Q: The target is the anti-sigma factor antagonist from Paenibacillus: MENSLQGKIQLLKWNKDVTLKNVDEFRVTILKLIEGDSAGLILELTDVSYLNSAGLGVIADAVLTAGRMGKELVIAGVQSTVGEIFEIVHFSTLMKIFADLNDAYDYLNGVRNE

The starting minibinder is: PPERKIEILEREVDRIPNPRIRRIFRRAVDDLRDFVKNNPDLSREEFLKFFVFFVFFQYRDSGRRSGEIDEVRRIVAEIEDKLRR

Backbone model:
Amino acid sequence: MENSLQGKIQLLKWNKDVTLKNVDEFRVTILKLIEGDSAGLILELTDVSYLNSAGLGVIADAVLTAGRMGKELVIAGVQSTVGEIFEIVHFSTLMKIFADLNDAYDYLNGVRNE
Amino acid sequence: PPERKIEILEREVDRIPNPRIRRIFRRAVDDLRDFVKNNPDLSREEFLKFFVFFVFFQYRDSGRRSGEIDEVRRIVAEIEDKLRR
């Protein structure tokens, strides 16, 4: 956990598939991440194998909301099944997506230090 | 305004003759309607990107059938042209 450096980066790891049962919790949790003190934000989805359309909408909304606040939300650890959807719809034109968490940290540290 | 663009999409979707493809697009417009409620300031190009995103999500989620992708792409292109004019 990293929690007290200049150019702070905040991480949220979500561990469950996103379904109708939990999408509201997903939304609220991401909003808390965005409303925090850090301008560099990571959503880690390493353990997520499925997102319903509402969950994907929550992610897209979060990326747009963070950008309007002068922050950057990036995605790390997208499994191949979710990644296939992201590739088909060119989701990368809306957000940065990294294969692993270290790449996301390196990106955000480079952007913020430059 | 996004609600007027949604109304245009609904009319175009109702004209799709293939009922399976029509349902894919109708589900996508429903997703987009919910999305724009929380994002009322989308530019036209952002609106179109999310329309395309939800169409292809619903196409994949419905179980792809041989030959459908070209029809889906054609309908998306026609609707994009109408909304850009």

A: The structures and binding outcomes here are a model's predictions, presumably reasonable but not measured.

Q: What does Phe57Gly do to the binder?

A: Phe57, on helix 3, rests against the target's Asn52, Ser53, Leu56 and Ile85. By the model, the candidate is less likely to bind than the starting baseline. It has no reliable placement, probably because glycine leaves that patch uncovered and can weaken a helix.

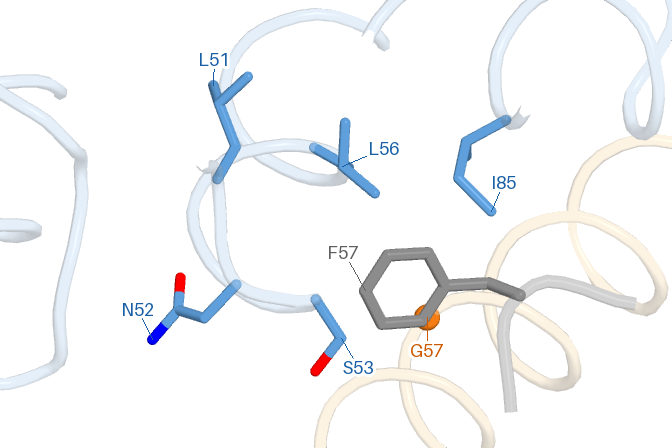
Phe57Gly near target Asn52, Ser53, Leu56 and Ile85, with the old side chain gray, the new residue orange and target residues blue. Throughout, dashed lines are the polar contacts of just the one model drawn; the description keeps to bonds found in a majority of the models.

Q: What about Phe35Met?

A: Phe35, on helix 2, covers the target's Gly57, Ala60, Asp61 and Leu64. Predicted binding becomes less likely. The new contacts are uncertain, but flexible methionine may fit this shallow surface less well than a flat ring.

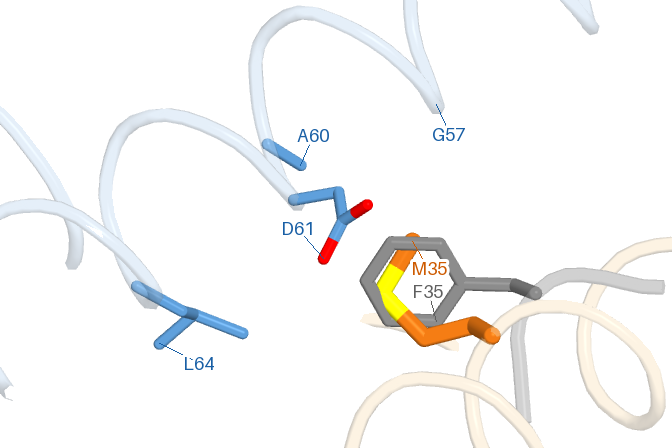
Phe35Met beside target Gly57, Ala60, Asp61 and Leu64.

Q: And Asp31Asn?

A: Asp31, also on helix 2, hydrogen-bonds to the target's Ser53. The model finds this candidate less likely to bind and cannot settle its position. A neutral amide may accept that bond more weakly than a carboxylate.

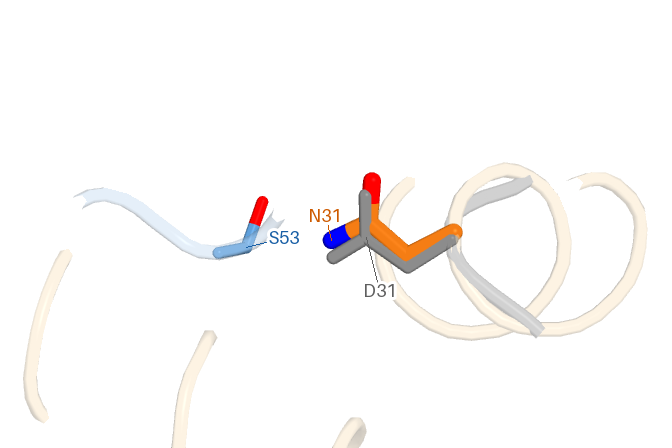
Asp31Asn near target Ser53, overlaid on the baseline pose.

Q: Suppose Asp31Asn comes with Glu46Arg and Arg60Phe?

A: Besides Asp31's bond, this involves two helix 3 residues: Glu46 has no lasting contact, while Arg60 forms a salt bridge with target Glu84 and touches Ile85. Binding is again less likely, by the model. No clear arrangement emerges, perhaps because two polar links are disturbed at once.

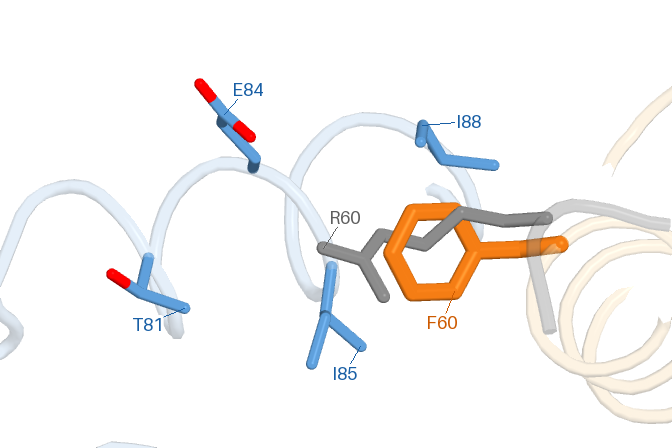
Arg60Phe near target Glu84, Ile85 and Ile88.

Q: How do Asn38Arg, Phe53Ile and Phe57Gly fare together?

A: Asn38, on helix 2, grazes target Asp61. Phe53, a turn from Phe57, meets the target's Leu56, Val89 and Phe91. The modelled chance of binding is about the same, so the baseline stays.

Arg38 pairs with target Asp61 but approaches the target's positive Arg27. Ile53 keeps target Val89 and Phe91, and Gly57 makes little contact. The binder's own Asp61 replaces Asp31 in bonding to target Ser53, while Arg60 trades its salt bridge for contact with target Tyr50. The new links may offset the missing Phe57 ring.

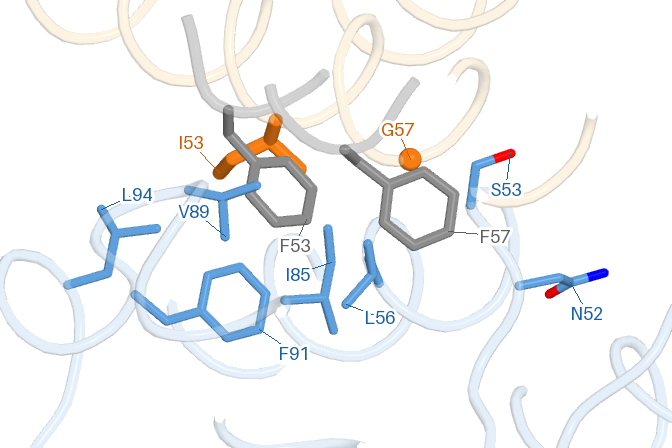
Phe57Gly and Phe53Ile near target Ser53, Leu56, Ile85, Val89 and Phe91.

Q: What happens with Phe35Tyr?

A: This adds a hydroxyl to the ring lying over target Gly57 and Ala60. The candidate is less likely to bind, the model suggests. Its placement is unresolved, though the hydroxyl may be hard to accommodate there.

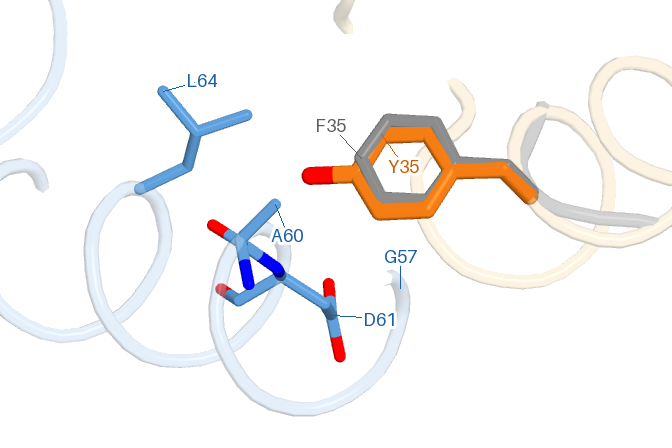
Phe35Tyr overlaid on the baseline pose, near target Gly57, Ala60, Asp61 and Leu64.

Q: And Phe35His with Lys49Asn and Phe50Leu?

A: Phe50, on helix 3, shares target Ala60 and Leu64 with Phe35 and also reaches target Leu94. Lys49 brushes target Thr93 and Leu94. The predicted likelihood of binding falls. No dependable complex appears, possibly because neighbouring hydrophobic contacts weaken together.

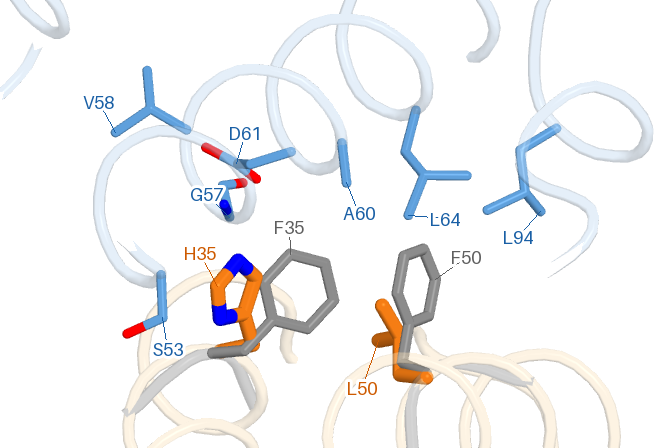
Phe35His and Phe50Leu overlaid on the baseline pose, near target Ala60, Leu64 and Leu94.

Q: What does Phe56Arg do?

A: Phe56, on helix 3, lies against the target's Ile88 and Val89. By the model, this candidate is far more likely to bind, and it becomes the baseline. Arg56 keeps both contacts and also touches and hydrogen-bonds to His90 in a target loop. Elsewhere, binder Phe54 gains target Ser53, while binder Asn39 loses its bond to target Arg68. Arginine probably suits this spot because its hydrocarbon stem covers the nonpolar residues while its tip reaches a polar partner.

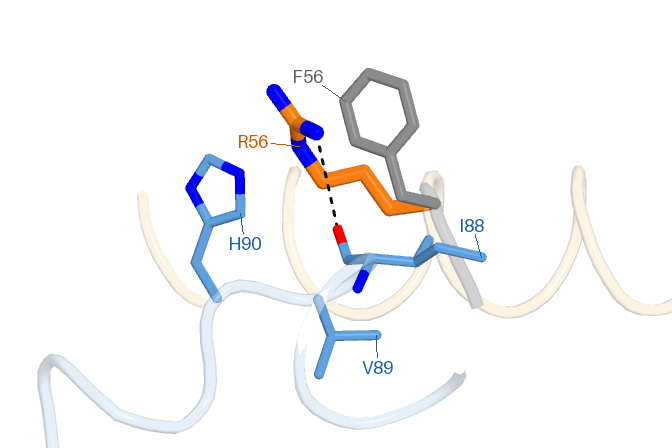
Phe56Arg beside target Ile88, Val89 and His90.

Q: How about Phe35Leu, Phe54Val and Arg60Trp?

A: Here Phe35 covers target Gly57, Ala60 and Asp61, and Phe54 meets target Ser53. Arg60 pairs with target Glu84 alongside Ile85 and Ile88. Binding is predicted to be far less likely. Leu35 retains only target Gly57, and Val54 has no lasting contact. Trp60 touches target Tyr50, Ile85 and Ile88 but cannot form the salt bridge. Both the reduced packing and the lost charge may matter.

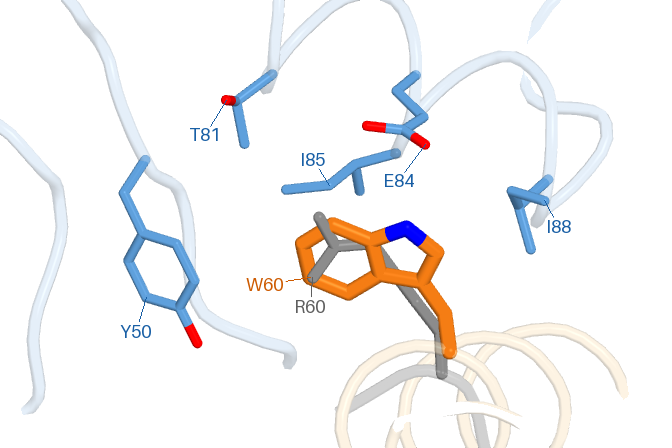
Arg60Trp among target Tyr50, Glu84, Ile85 and Ile88.

Q: What of Leu42Phe, Arg56Lys and Arg60Pro?

A: Leu42, in a binder loop, skims target Leu64, while the two arginines engage target His90 and Glu84. The model rates this candidate far less likely to bind and gives it no trustworthy position. Proline may distort helix 3 as well as removing a salt bridge, though its effect is not isolated.

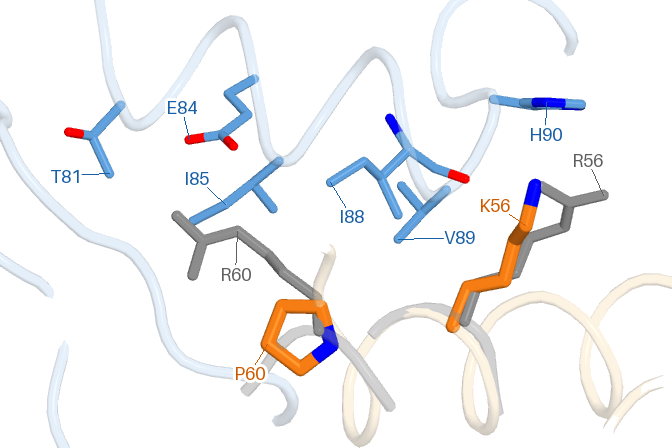
Arg56Lys and Arg60Pro overlaid on the baseline pose, near target Glu84, Ile88 and His90.

Q: And Arg60Ile alone?

A: Arg60 spans the target's Glu84, Ile85 and Ile88. The computed chance of binding drops sharply. Ile60 touches only target Ile88, which binder Arg56 no longer contacts. This suggests the position needs reach and positive charge.

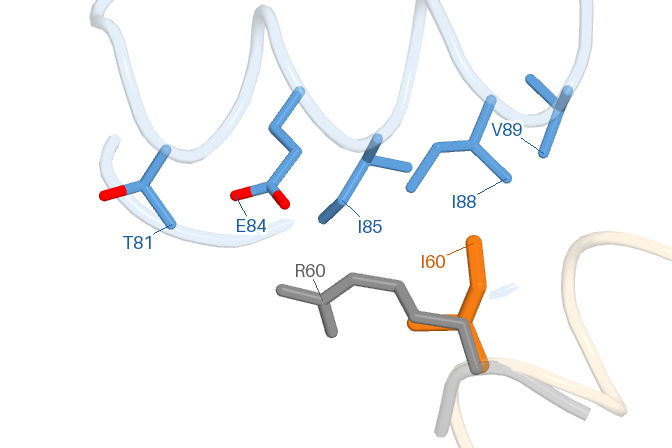
Arg60Ile near target Glu84, Ile85 and Ile88.

Q: What does Phe35Tyr do on this baseline?

A: Phe35 sits over target Gly57, Ala60 and Asp61. With tyrosine, binding is far less likely in the model. The ring loses target Ala60, and binder Asn39 loses its hydrogen bond to target Asp61. The hydroxyl plausibly nudges the ring out of place.

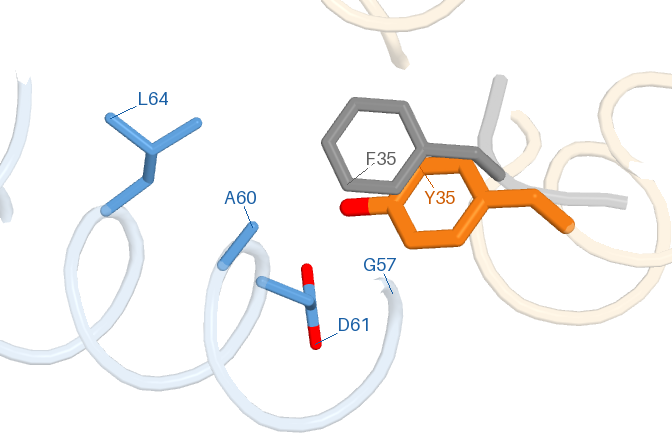
Phe35Tyr beside target Gly57, Ala60, Asp61 and Leu64.

Q: Suppose the substitutions are Asn38Arg, Phe53Ile and Asp61Glu?

A: Asn38 lightly contacts target Asp61 and Arg68, and Phe53 meets target Leu56, Val89 and Phe91. The binder's Asp61, on helix 3, only just reaches target Tyr50. This candidate is more likely to bind, by the model, and all three substitutions enter the baseline.

Glu61 lies against target Tyr50 and hydrogen-bonds to it, Ile53 touches target Val89 and Leu94, and Arg38 sits near the like-charged target Arg27. Glutamate's extra length may help, but no substitution can be credited alone.

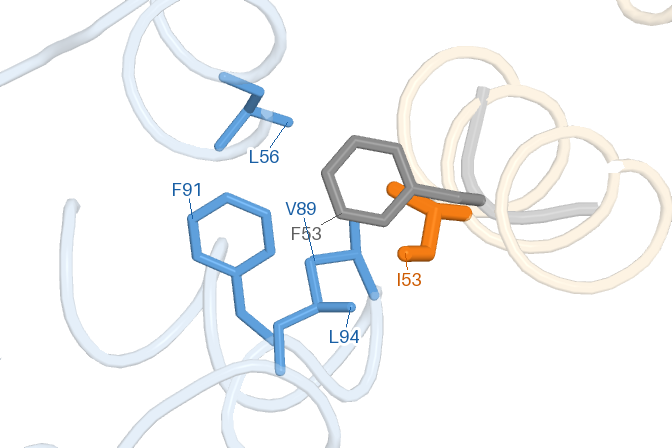
Phe53Ile among target Leu56, Val89, Phe91 and Leu94.

Q: What about Phe57Val?

A: Phe57 still covers target Asn52, Ser53, Leu56 and Ile85. Valine makes predicted binding far less likely. The complex is poorly defined, probably because a short, branched side chain cannot span that patch.

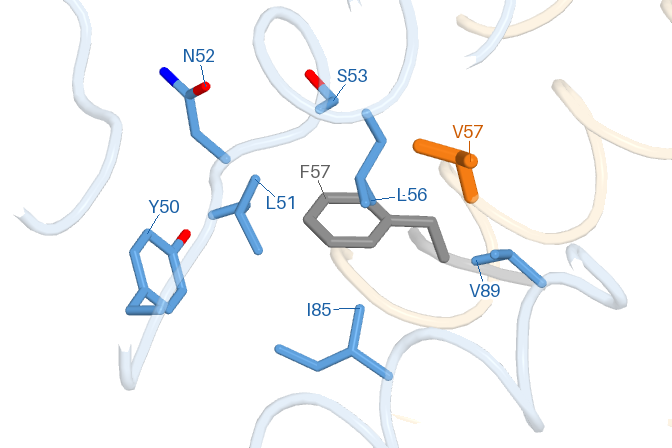
Phe57Val near target Asn52, Ser53, Leu56 and Ile85.

Q: And Phe50Ile?

A: Phe50 contacts target Ala60, Leu64 and Leu94. The model judges the candidate more likely to bind, making it the baseline. Ile50 keeps only Leu94, but binder Glu46 now meets target Leu64. Binder Lys49 also bonds to the backbone of target Thr93 and rests on Leu94. The smaller side chain may let this end of helix 3 settle closer.

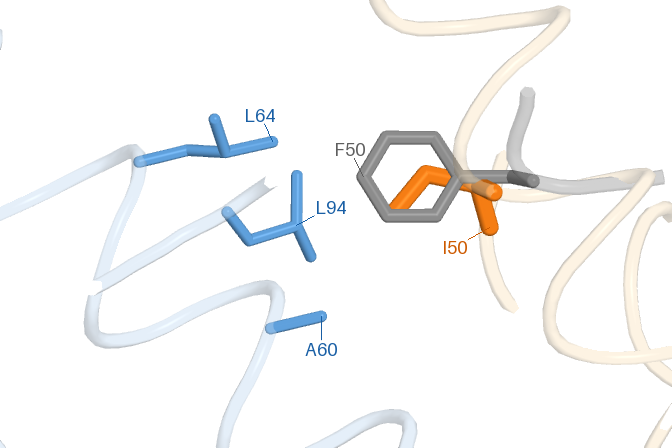
Phe50Ile beside target Ala60, Leu64 and Leu94.

Q: How do Glu7Arg, Arg15Lys and Phe57Gly fare?

A: Glu7 and Arg15, on helix 1, have no consistent target contact, while Phe57's patch now includes target Val89. Binding becomes far less likely, by the model. Gly57 merely grazes Val89, and binder Phe35, Lys49 and Phe54 lose packing, although Asn39 bonds to target Arg68 and Glu61 reaches target Asn52. The missing ring is the likeliest cause. The contacts do not fully explain why an earlier combination tolerates its loss.

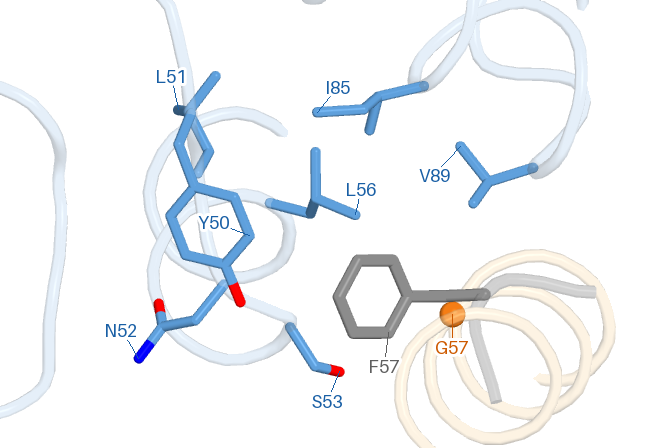
Phe57Gly near target Asn52, Leu56, Ile85 and Val89.

Q: What about Phe35His, Arg56Ser and Phe57Thr?

A: The two rings cover the patches around target Ala60 and Leu56. Arg56 touches target Ile88, Val89 and His90, now bonding to Ile88's backbone. This candidate is far less likely to bind in the prediction. It finds no convincing placement, presumably because three central side chains shrink together.

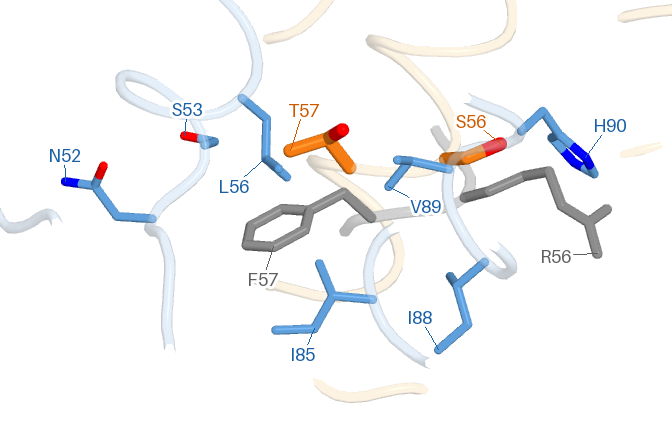
Phe57Thr and Arg56Ser near target Leu56, Ile85, Ile88 and His90.

Q: Which design comes out best overall?

A: It is the baseline carrying Asn38Arg, Phe50Ile, Phe53Ile, Phe56Arg and Asp61Glu. The model is confident of its interface and finds it far more likely to bind than the start.

Its sequence is: PPERKIEILEREVDRIPNPRIRRIFRRAVDDLRDFVKRNPDLSREEFLKIFVIFVRFQYRESGRRSGEIDEVRRIVAEIEDKLRR

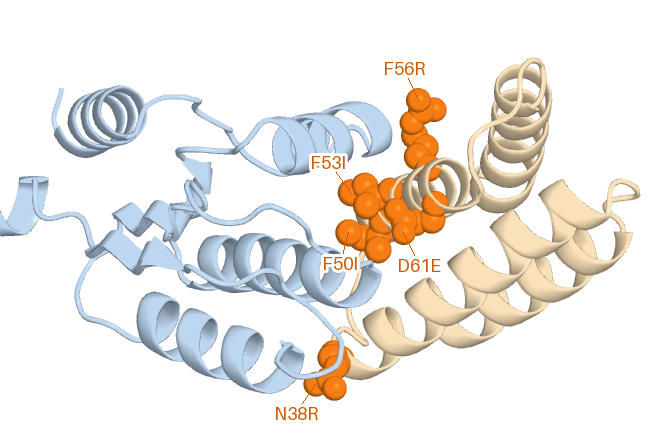
The final complex, with the target pale blue, the binder pale orange and side chains that differ from the start as orange spheres.

Q: What does this target want from a binder?

A: The predictions favor phenylalanine at binder positions 35 and 57, one over target Gly57, Ala60 and Leu64 and the other against target Leu56 and Ile85. Around them they favor polar side chains that reach a partner: Arg56 for target Ile88 and His90, Arg60 for target Glu84, and Asp31 for target Ser53. Binder Arg64 also pairs with Glu84, though no candidate varies it.

Near target Leu94, isoleucine is preferred to phenylalanine at binder position 50. The binder's Ile53, Glu61 and Arg38 are supported only as a group. The predictions argue against shrinking residue 57, replacing Phe35 even with tyrosine, or removing the charge at 31 or 60.